Sequence changes in a nanobody against bacterial UDP-glucose 6-dehydrogenase

The target, UDP-glucose 6-dehydrogenase, possibly a single domain of it: MNDFQAARFVRNMVSAMFNTVAGKKIAVFGFAFKADTGDTRESPAIAVCNRLLEERAKLAIHDPQALRNAELELAAAPAGAVEFCDCPYEAAAGAHAIALMTDWQSFQGLDFERIFASMEKPAFLFDGRNIFDHEKLFEIGFNVYPIGKSARTHFQH

The starting nanobody, numbered sequentially along the chain: QVQLVESGGGLVQAGGSLKVSCAASGRTFSKYHMAWFRQAPGKEREFVSGITARGGILYADSVKGRFTISRDNTKNTVSLQMDSLKPEDTAVYYCAAIDYRYVNLYSPDALDYWGQGTQVTVSS

Here is the predicted structure of the unmutated complex.
């Protein structure tokens, strides 16, 4: 995801979430450049997270391997604006949205009924890598925004 | 809550070496990011080095290559090995900590817990 695509991704998130993410918790699933590495160099998550922070979102970041490097990448973030979570369920609890940034296979096996139950409603899921079963997530109750595809939502307008 | 106590300060000749240490007590040490700050007379407290709970390391540009930060979670200590010391390194060195869920280690205002400091004096 280049810088233009990261800006578009965040603009779509803001628009979908009723034109503001300010003060809202957003769970970020994945921070590594790609799955099976802790490397964050040129990761799309850097640009997406920085743009969400410019929009005054609160971030909860989970990645199976890259949290050490993610802390270094975001070390200048405003105090209290970013939380780093060892557990994806902790990251998602109380969140208004999930943004998937890295296609870790382990994310496909998560208990999304449990996650949905813990989130603020309406709950949003922005699939930046198109790795999830979007029909199943919709049936659970998520408003699902796959990158480059039509959204599936439970609300009009 | 955590309590921090620095030690190891002293007088050293320019070009010499010194190691300062910070002992932590109280809540789980491994759940804190740790940082060293310093304050020279008449100046504001400035960031020197940090080490995150996950082991990520940060240095101020003025000390890169000369200072080495480390932590020992079994002894609840963070240490700063200071080599090639210069008179400009003369300051009170403070150990500071923040809960590992937060990320900013650069601003003194972001750190929740502070030690009382240890004096390092580098003579020319």
């Amino acid at each position: 995801m280049n810088d233009f695509q990261a800006a578009r991704f965040v603009r779509n998130m803001v628009s979908a979430m009723f034109n503001t993410v300010a003060g809202k918790k957003i769970a970020v699933f994945g921070f590594a450049f790609k799955a099976d590495t802790g490397d964050t160099r040129e990761s799309p998550a850097i640009a997406v997270c920085n743009r969400l922070l410019e929009e005054r979102a609160k971030l909860a970041i989970h990645d199976p391997q890259a949290l050490r490097n993610a802390e270094l990448e975001l070390a200048a973030a405003p105090a209290g604006a970013v939380e780093f979570c060892d557990c994806p369920y902790e990251a998602a609890a109380g969140a208004h949205a999930i943004a998937l940034m890295t296609d870790w296979q382990s994310f496909q096996g998560l208990d999304f009924e449990r996650i949905f139950a813990s989130m603020e409603k309406p709950a949003f899921l922005f699939d930046g890598r198109n790795i999830f079963d979007h029909e199943k997530l919709f049936e659970i109750g998520f408003n699902v925004y796959p990158i480059g595809k039509s959204a599936r939502t439970h609300f009009q307008h | 809550q955590v309590q921090l106590v620095e030690s190891g300060g002293g007088l050293v000749q320019a070009g010499g070496s010194l190691k300062v240490s910070c002992a932590a007590s109280g809540r789980t040490f491994s759940k804190y990011h740790m940082a060293w700050f310093r304050q020279a007379p008449g100046k504001e407290r400035e960031f020197v080095s940090g080490i995150t709970a996950r082991g990520g390391i940060l240095y101020a540009d003025s000390v890169k290559g000369r200072f080495t930060i480390s932590r020992d979670n079994t002894k609840n200590t963070v240490s700063l090995q200071m080599d090639s010391l210069k008179p400009e390194d003369t300051a009170v060195y403070y150990c500071a900590a923040i809960d590992y869920r937060y990320v900013n280690l650069y601003s003194p205002d972001a750190l929740d817990y502070w030690g009382q400091g240890t004096q390092v004096t580098v003579s020319s």

Every structure and effect reported here is computed, resting on a model's assessment of the interface rather than on measurement.

1. We begin with Y106V in the nanobody's CDR3, where Tyr106 rests against Ala75 in a target loop. Predicted binding is unchanged, so the starting design remains the parent sequence. Valine touches both Ala75 and Ala76, and the binder's Asn104 gains packing on Ala76 and Ala77. These small nonpolar side chains apparently do not require an aromatic partner.

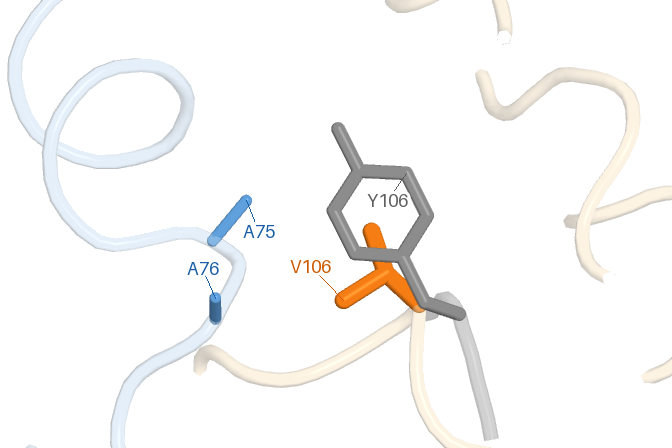
Y106V beside target Ala75 and Ala76, with the old side chain in gray, the new one in orange and target residues in blue. The close-ups each come from a single predicted structure, whose polar contacts are dashed; the text counts only contacts that most of the models share.

2. Next is T52N in CDR2. Thr52 packs against Glu71, on a target helix, and hydrogen-bonds to it. The replacement is predicted to impair binding and is dropped. The model cannot place this variant reliably. Asparagine can also donate hydrogen bonds, but perhaps not with the geometry of threonine's hydroxyl.

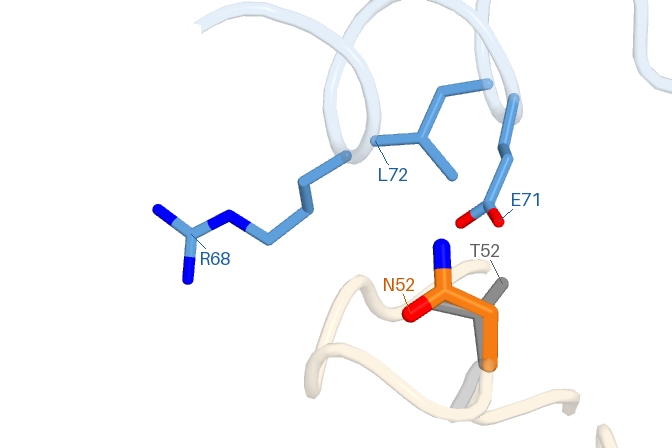
T52N overlaid on the parent's pose, with target Arg68, Glu71 and Leu72.

3. R54W changes a CDR2 arginine that lies against the target's Leu67, Arg68 and Glu71 and forms salt bridges with Glu71 and Asp86. The variant is expected to be a weaker binder, so arginine stays. Its pose is uncertain, but tryptophan has no positive charge to offer those carboxylates, a likely cause.

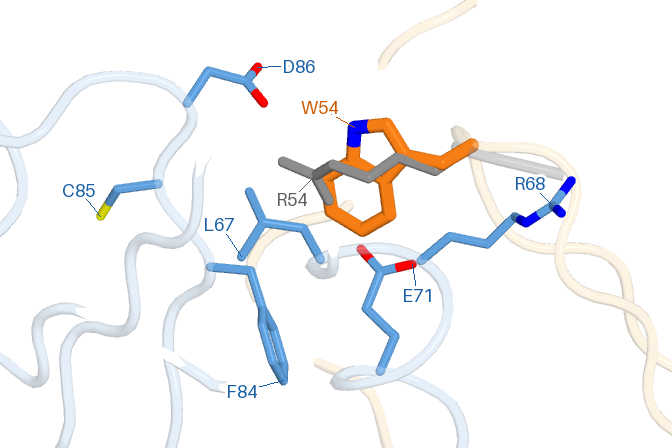
R54W overlaid on the parent's pose, with target Leu67, Arg68, Glu71, Phe84 and Asp86.

4. Back in CDR3, Y102R replaces a tyrosine that leans on the target's Gly80. Predicted binding is about the same, and we keep tyrosine. Arginine only grazes Val82 and Phe84, while the binder's Val103 picks up Val82. The contact with Gly80 seems to contribute little.

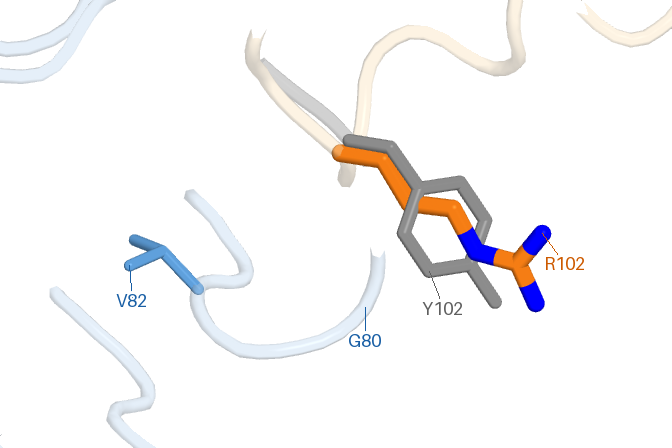
Y102R with target Gly80 and Val82.

5. Y100G removes a CDR3 side chain that just brushes the target's Glu71 and Asp86. Predicted binding holds steady, and the parent sequence stands. Glycine keeps a faint contact with Glu71, and the binder's Tyr106 adds one with Ala76. In this parent, the ring appears to do little.

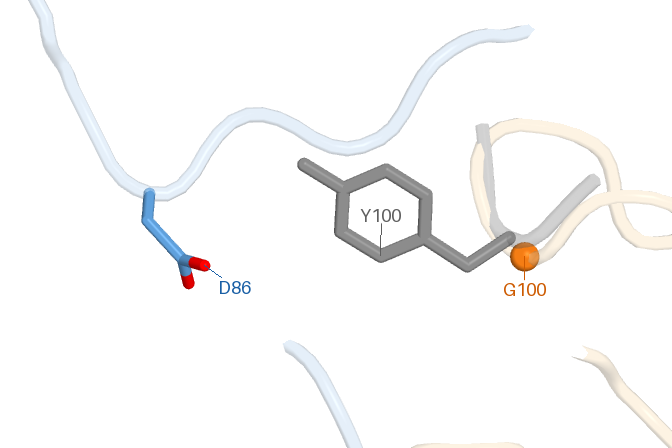
Y100G with target Asp86.

6. This round tries T52I, at the threonine that hydrogen-bonds to the target's Glu71. By the model, the variant is less likely to bind, and it is set aside. No dependable pose emerges. Isoleucine is branched like threonine, but it is larger and has no hydroxyl, and either difference could matter.

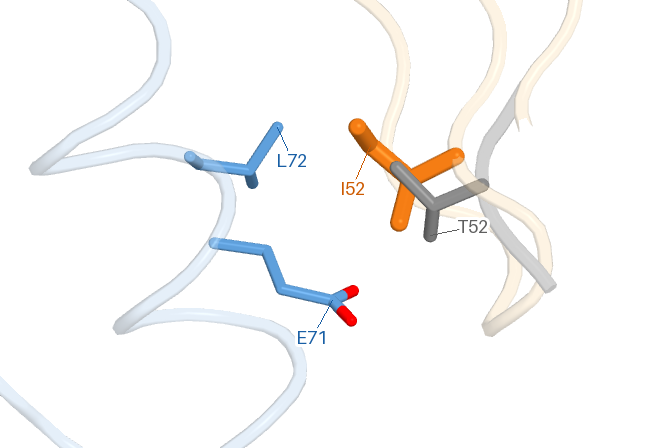
T52I with target Glu71 and Leu72.

7. G56R adds a side chain in CDR2, where Gly56 lightly touches the target's Arg68 and Leu72. It is predicted to diminish binding, so glycine remains. With the pose unresolved, we can only suggest reasons: arginine may crowd the helix, repel Arg68 or disfavor a backbone turn that glycine allows.

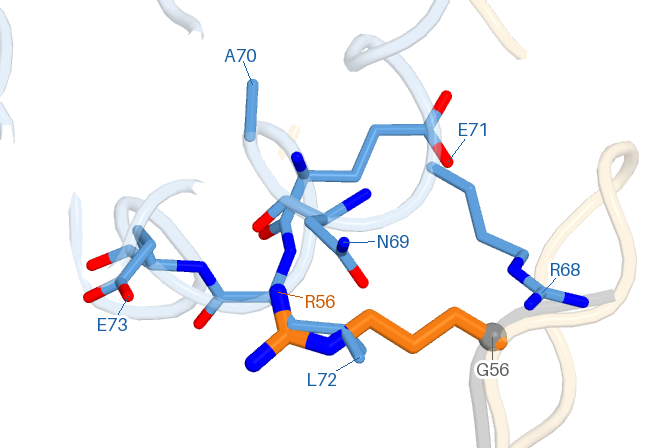
G56R overlaid on the parent's pose, with the target stretch from Arg68 to Glu73.

8. H33N takes us to CDR1, where His33 makes only marginal contact with the target's Glu71. The replacement is predicted to improve binding and enters the parent sequence. Asn33 has no consistent contact with the target, but other binder residues gain some: Leu58 packs on Ala75, Tyr100 hydrogen-bonds to Asp86, and Arg101 forms a salt bridge with Glu83. Tyr102 leaves Gly80. The benefit is probably indirect, with the smaller residue letting neighboring loops settle differently.

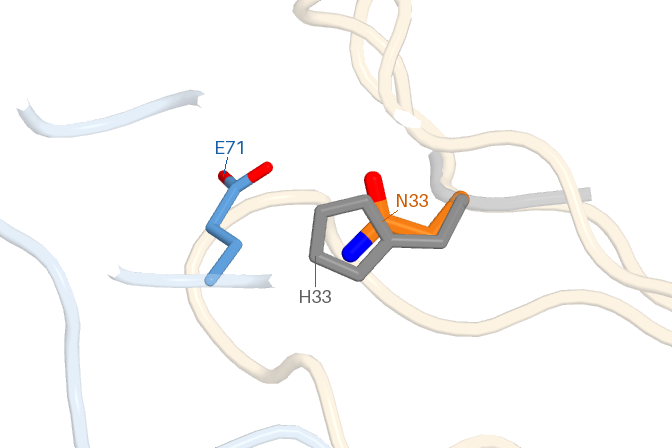
H33N with target Glu71.

9. V103A trims a CDR3 residue that sits against Glu71 on the target's helix and Phe84 on its strand. Predicted binding is improved, and alanine is carried forward. It keeps both contacts, although the binder's Asn104 loses touch with Ala79. A methyl group may fit this space more comfortably, but the contacts alone do not explain the gain.

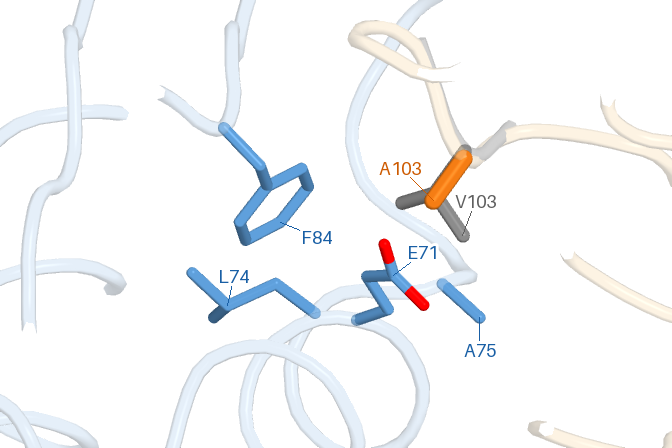
V103A with target Glu71, Leu74, Ala75 and Phe84.

10. Here R54E and Y100L come together. Arg54 has its helix packing and its salt bridges to Glu71 and Asp86, and now also hydrogen-bonds to the backbone of the target's Phe84. Tyr100 hydrogen-bonds to Asp86. The variant is expected to be a much weaker binder, and neither replacement is kept. The model finds no convincing arrangement. Glutamate would bring negative charge to an acidic patch, and leucine cannot make tyrosine's hydrogen bond, but we cannot separate their effects.

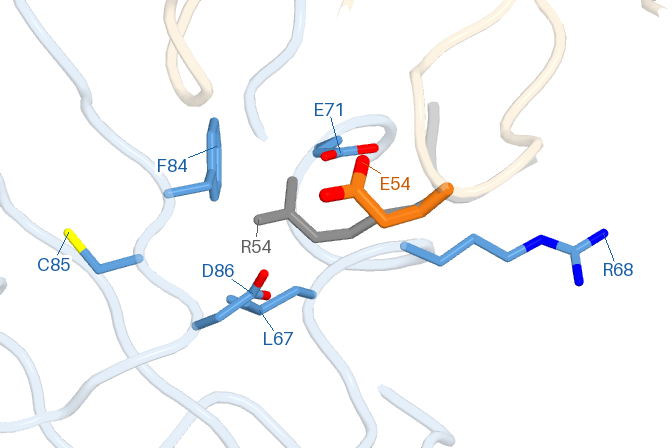
R54E overlaid on the parent's pose, with target Leu67, Arg68, Glu71, Phe84 and Asp86.

11. A110G removes a methyl group in CDR3, where Ala110 skims Ala79 in the target loop. This is predicted to boost binding, and the variant becomes the parent sequence. Glycine's contact is similarly faint, but the binder's Asn104 regains its packing on Ala79. A small adjustment of CDR3 may be responsible.

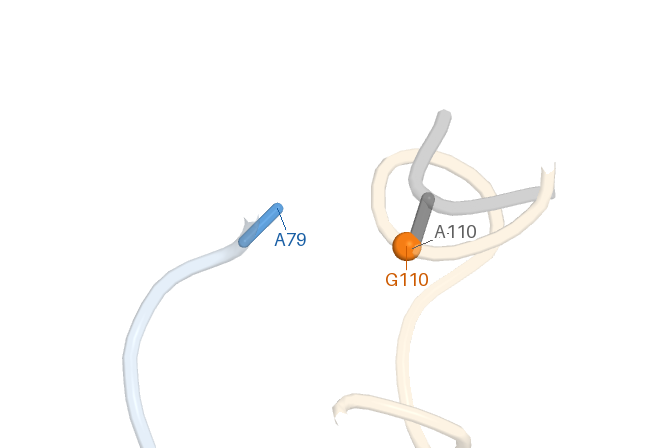
A110G with target Ala79.

12. This round pairs N104Q with G110S. Asn104 hydrogen-bonds to the backbone of the target's Ala77 and packs on Ala79, which Gly110 hardly reaches. The variant is more likely to bind, by the model, and both replacements are adopted. Gln104 packs on Ala77 and Val82 and hydrogen-bonds to the backbone of Gly80 and Val82. Ser110 settles against Ala79, and the binder's Tyr102 gains Val82. Glutamine's extra reach plausibly suits the exposed backbone while serine covers Ala79, though neither can be credited alone.

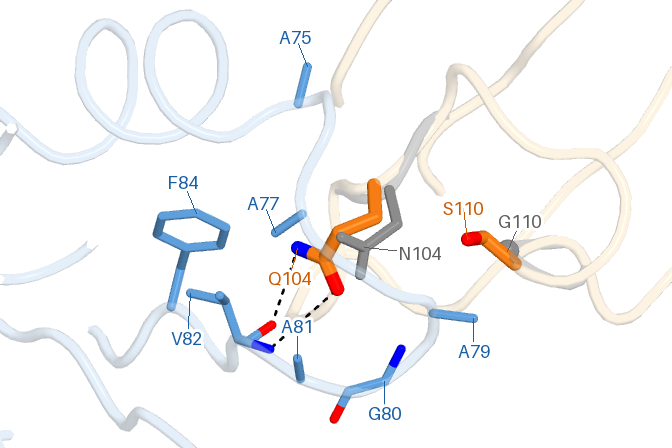
N104Q and G110S with target Ala75, Ala77, Ala79, Gly80, Val82 and Phe84.

13. Now comes Y106I, with Tyr106 lying against the target's Ala75 and Ala76. Predicted binding is essentially unchanged, and tyrosine is retained. Isoleucine touches the same alanines. As with valine, a branched aliphatic side chain seems adequate here.

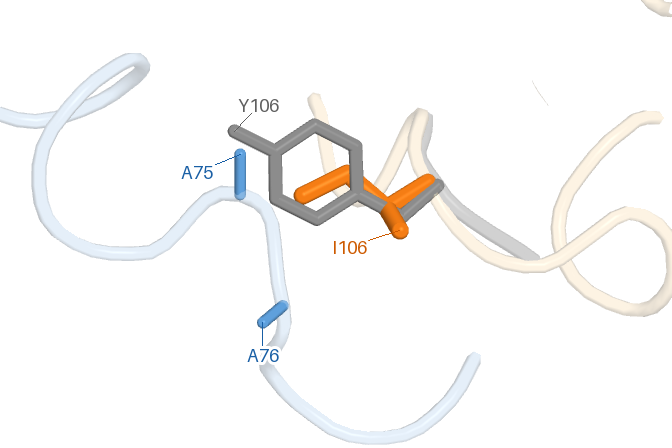
Y106I with target Ala75 and Ala76.

14. Y106F takes the hydroxyl off that same tyrosine, the partner of the target's Ala75 and Ala76. Predicted binding is reduced, so the parent sequence stays. Phenylalanine still touches both alanines, but Gln104 loses its packing on Val82 and Ser110 its packing on Ala79. Valine and isoleucine also lack the hydroxyl, so its absence is not a sufficient explanation. This ring may instead nudge the rest of CDR3 out of place.

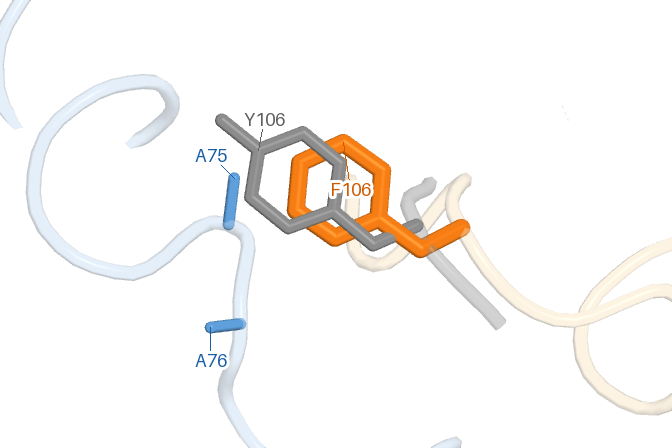
Y106F with target Ala75 and Ala76.

15. T52V exchanges a hydroxyl for a methyl group at the threonine that packs against and hydrogen-bonds to the target's Glu71. It is predicted to impair binding severely and is discarded. The model gives no trustworthy pose. Since valine nearly matches threonine in shape, the lost hydrogen bond is the likely cause. Together with asparagine and isoleucine, this suggests the site needs a precisely placed hydroxyl.

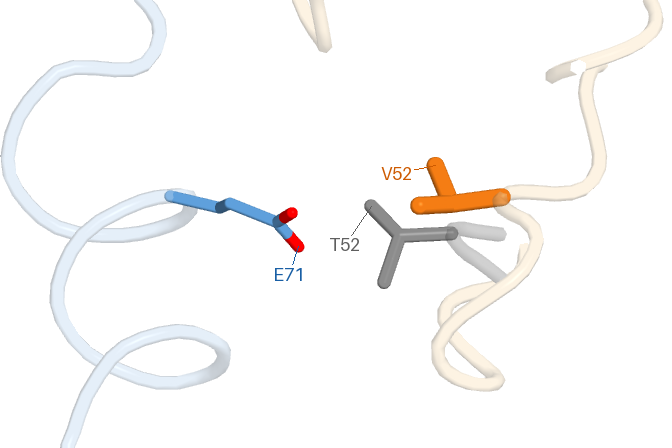
T52V with target Glu71.

16. R101G changes the CDR3 arginine that forms a salt bridge with the target's Glu83 and a backbone-to-backbone hydrogen bond with Phe84. By the model, this variant is far less likely to bind, and arginine is kept. Its placement is uncertain. Glycine removes the charge pairing, and its flexibility may also loosen the backbone's hold on the target strand.

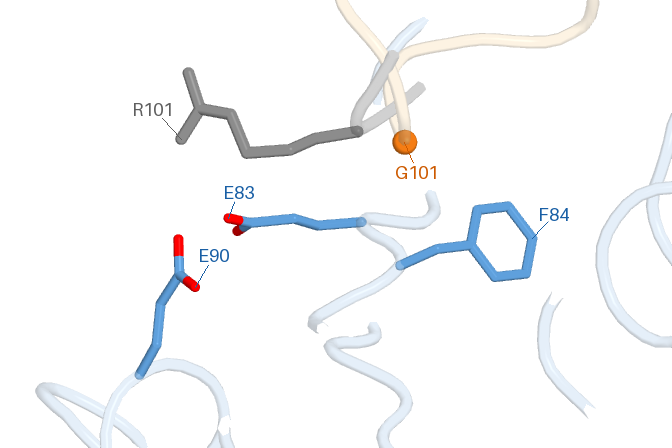
R101G overlaid on the parent's pose, with target Glu83, Phe84 and Glu90.

The best design overall comes from round 12. It carries H33N, V103A, N104Q and A110S, the last reached by way of glycine. The model places it confidently and predicts much better binding than for the starting nanobody.

Its sequence is: QVQLVESGGGLVQAGGSLKVSCAASGRTFSKYNMAWFRQAPGKEREFVSGITARGGILYADSVKGRFTISRDNTKNTVSLQMDSLKPEDTAVYYCAAIDYRYAQLYSPDSLDYWGQGTQVTVSS

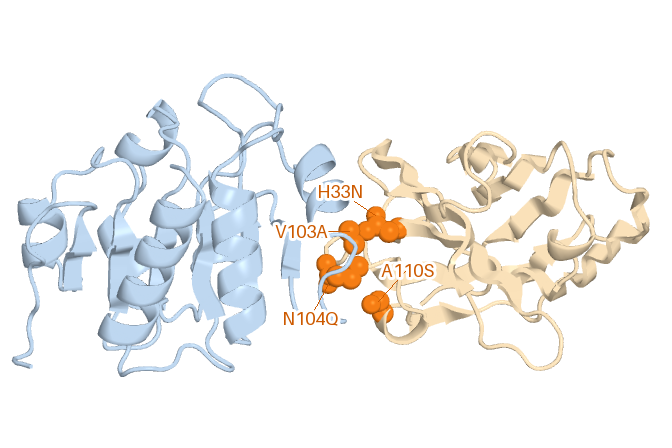
The final complex, with the target in pale blue, the binder in pale orange and side chains that differ from the start as orange spheres.

So what does this target want from a binder? The predictions favor polar partners for its acidic residues: the hydroxyl of Thr52 at Glu71, the positive charge of Arg54 at Glu71 and Asp86, and Arg101 at Glu83, with its backbone bonded to Phe84. They favor small binder residues at 56 and 103, and asparagine over histidine at 33.

Along the target's alanine-rich loop and adjoining strand, the model prefers Gln104, bonding to exposed backbone, in combination with Ser110 against Ala79. The binder's Leu58 adds nonpolar packing on Leu72 and Ala75, though it is never varied. Position 106 accepts tyrosine, valine or isoleucine, and position 102 tolerates arginine in the starting design.

The predictions argue against phenylalanine at 106, arginine at 56, giving up the hydroxyl at 52, or losing the positive charge at 54 or 101.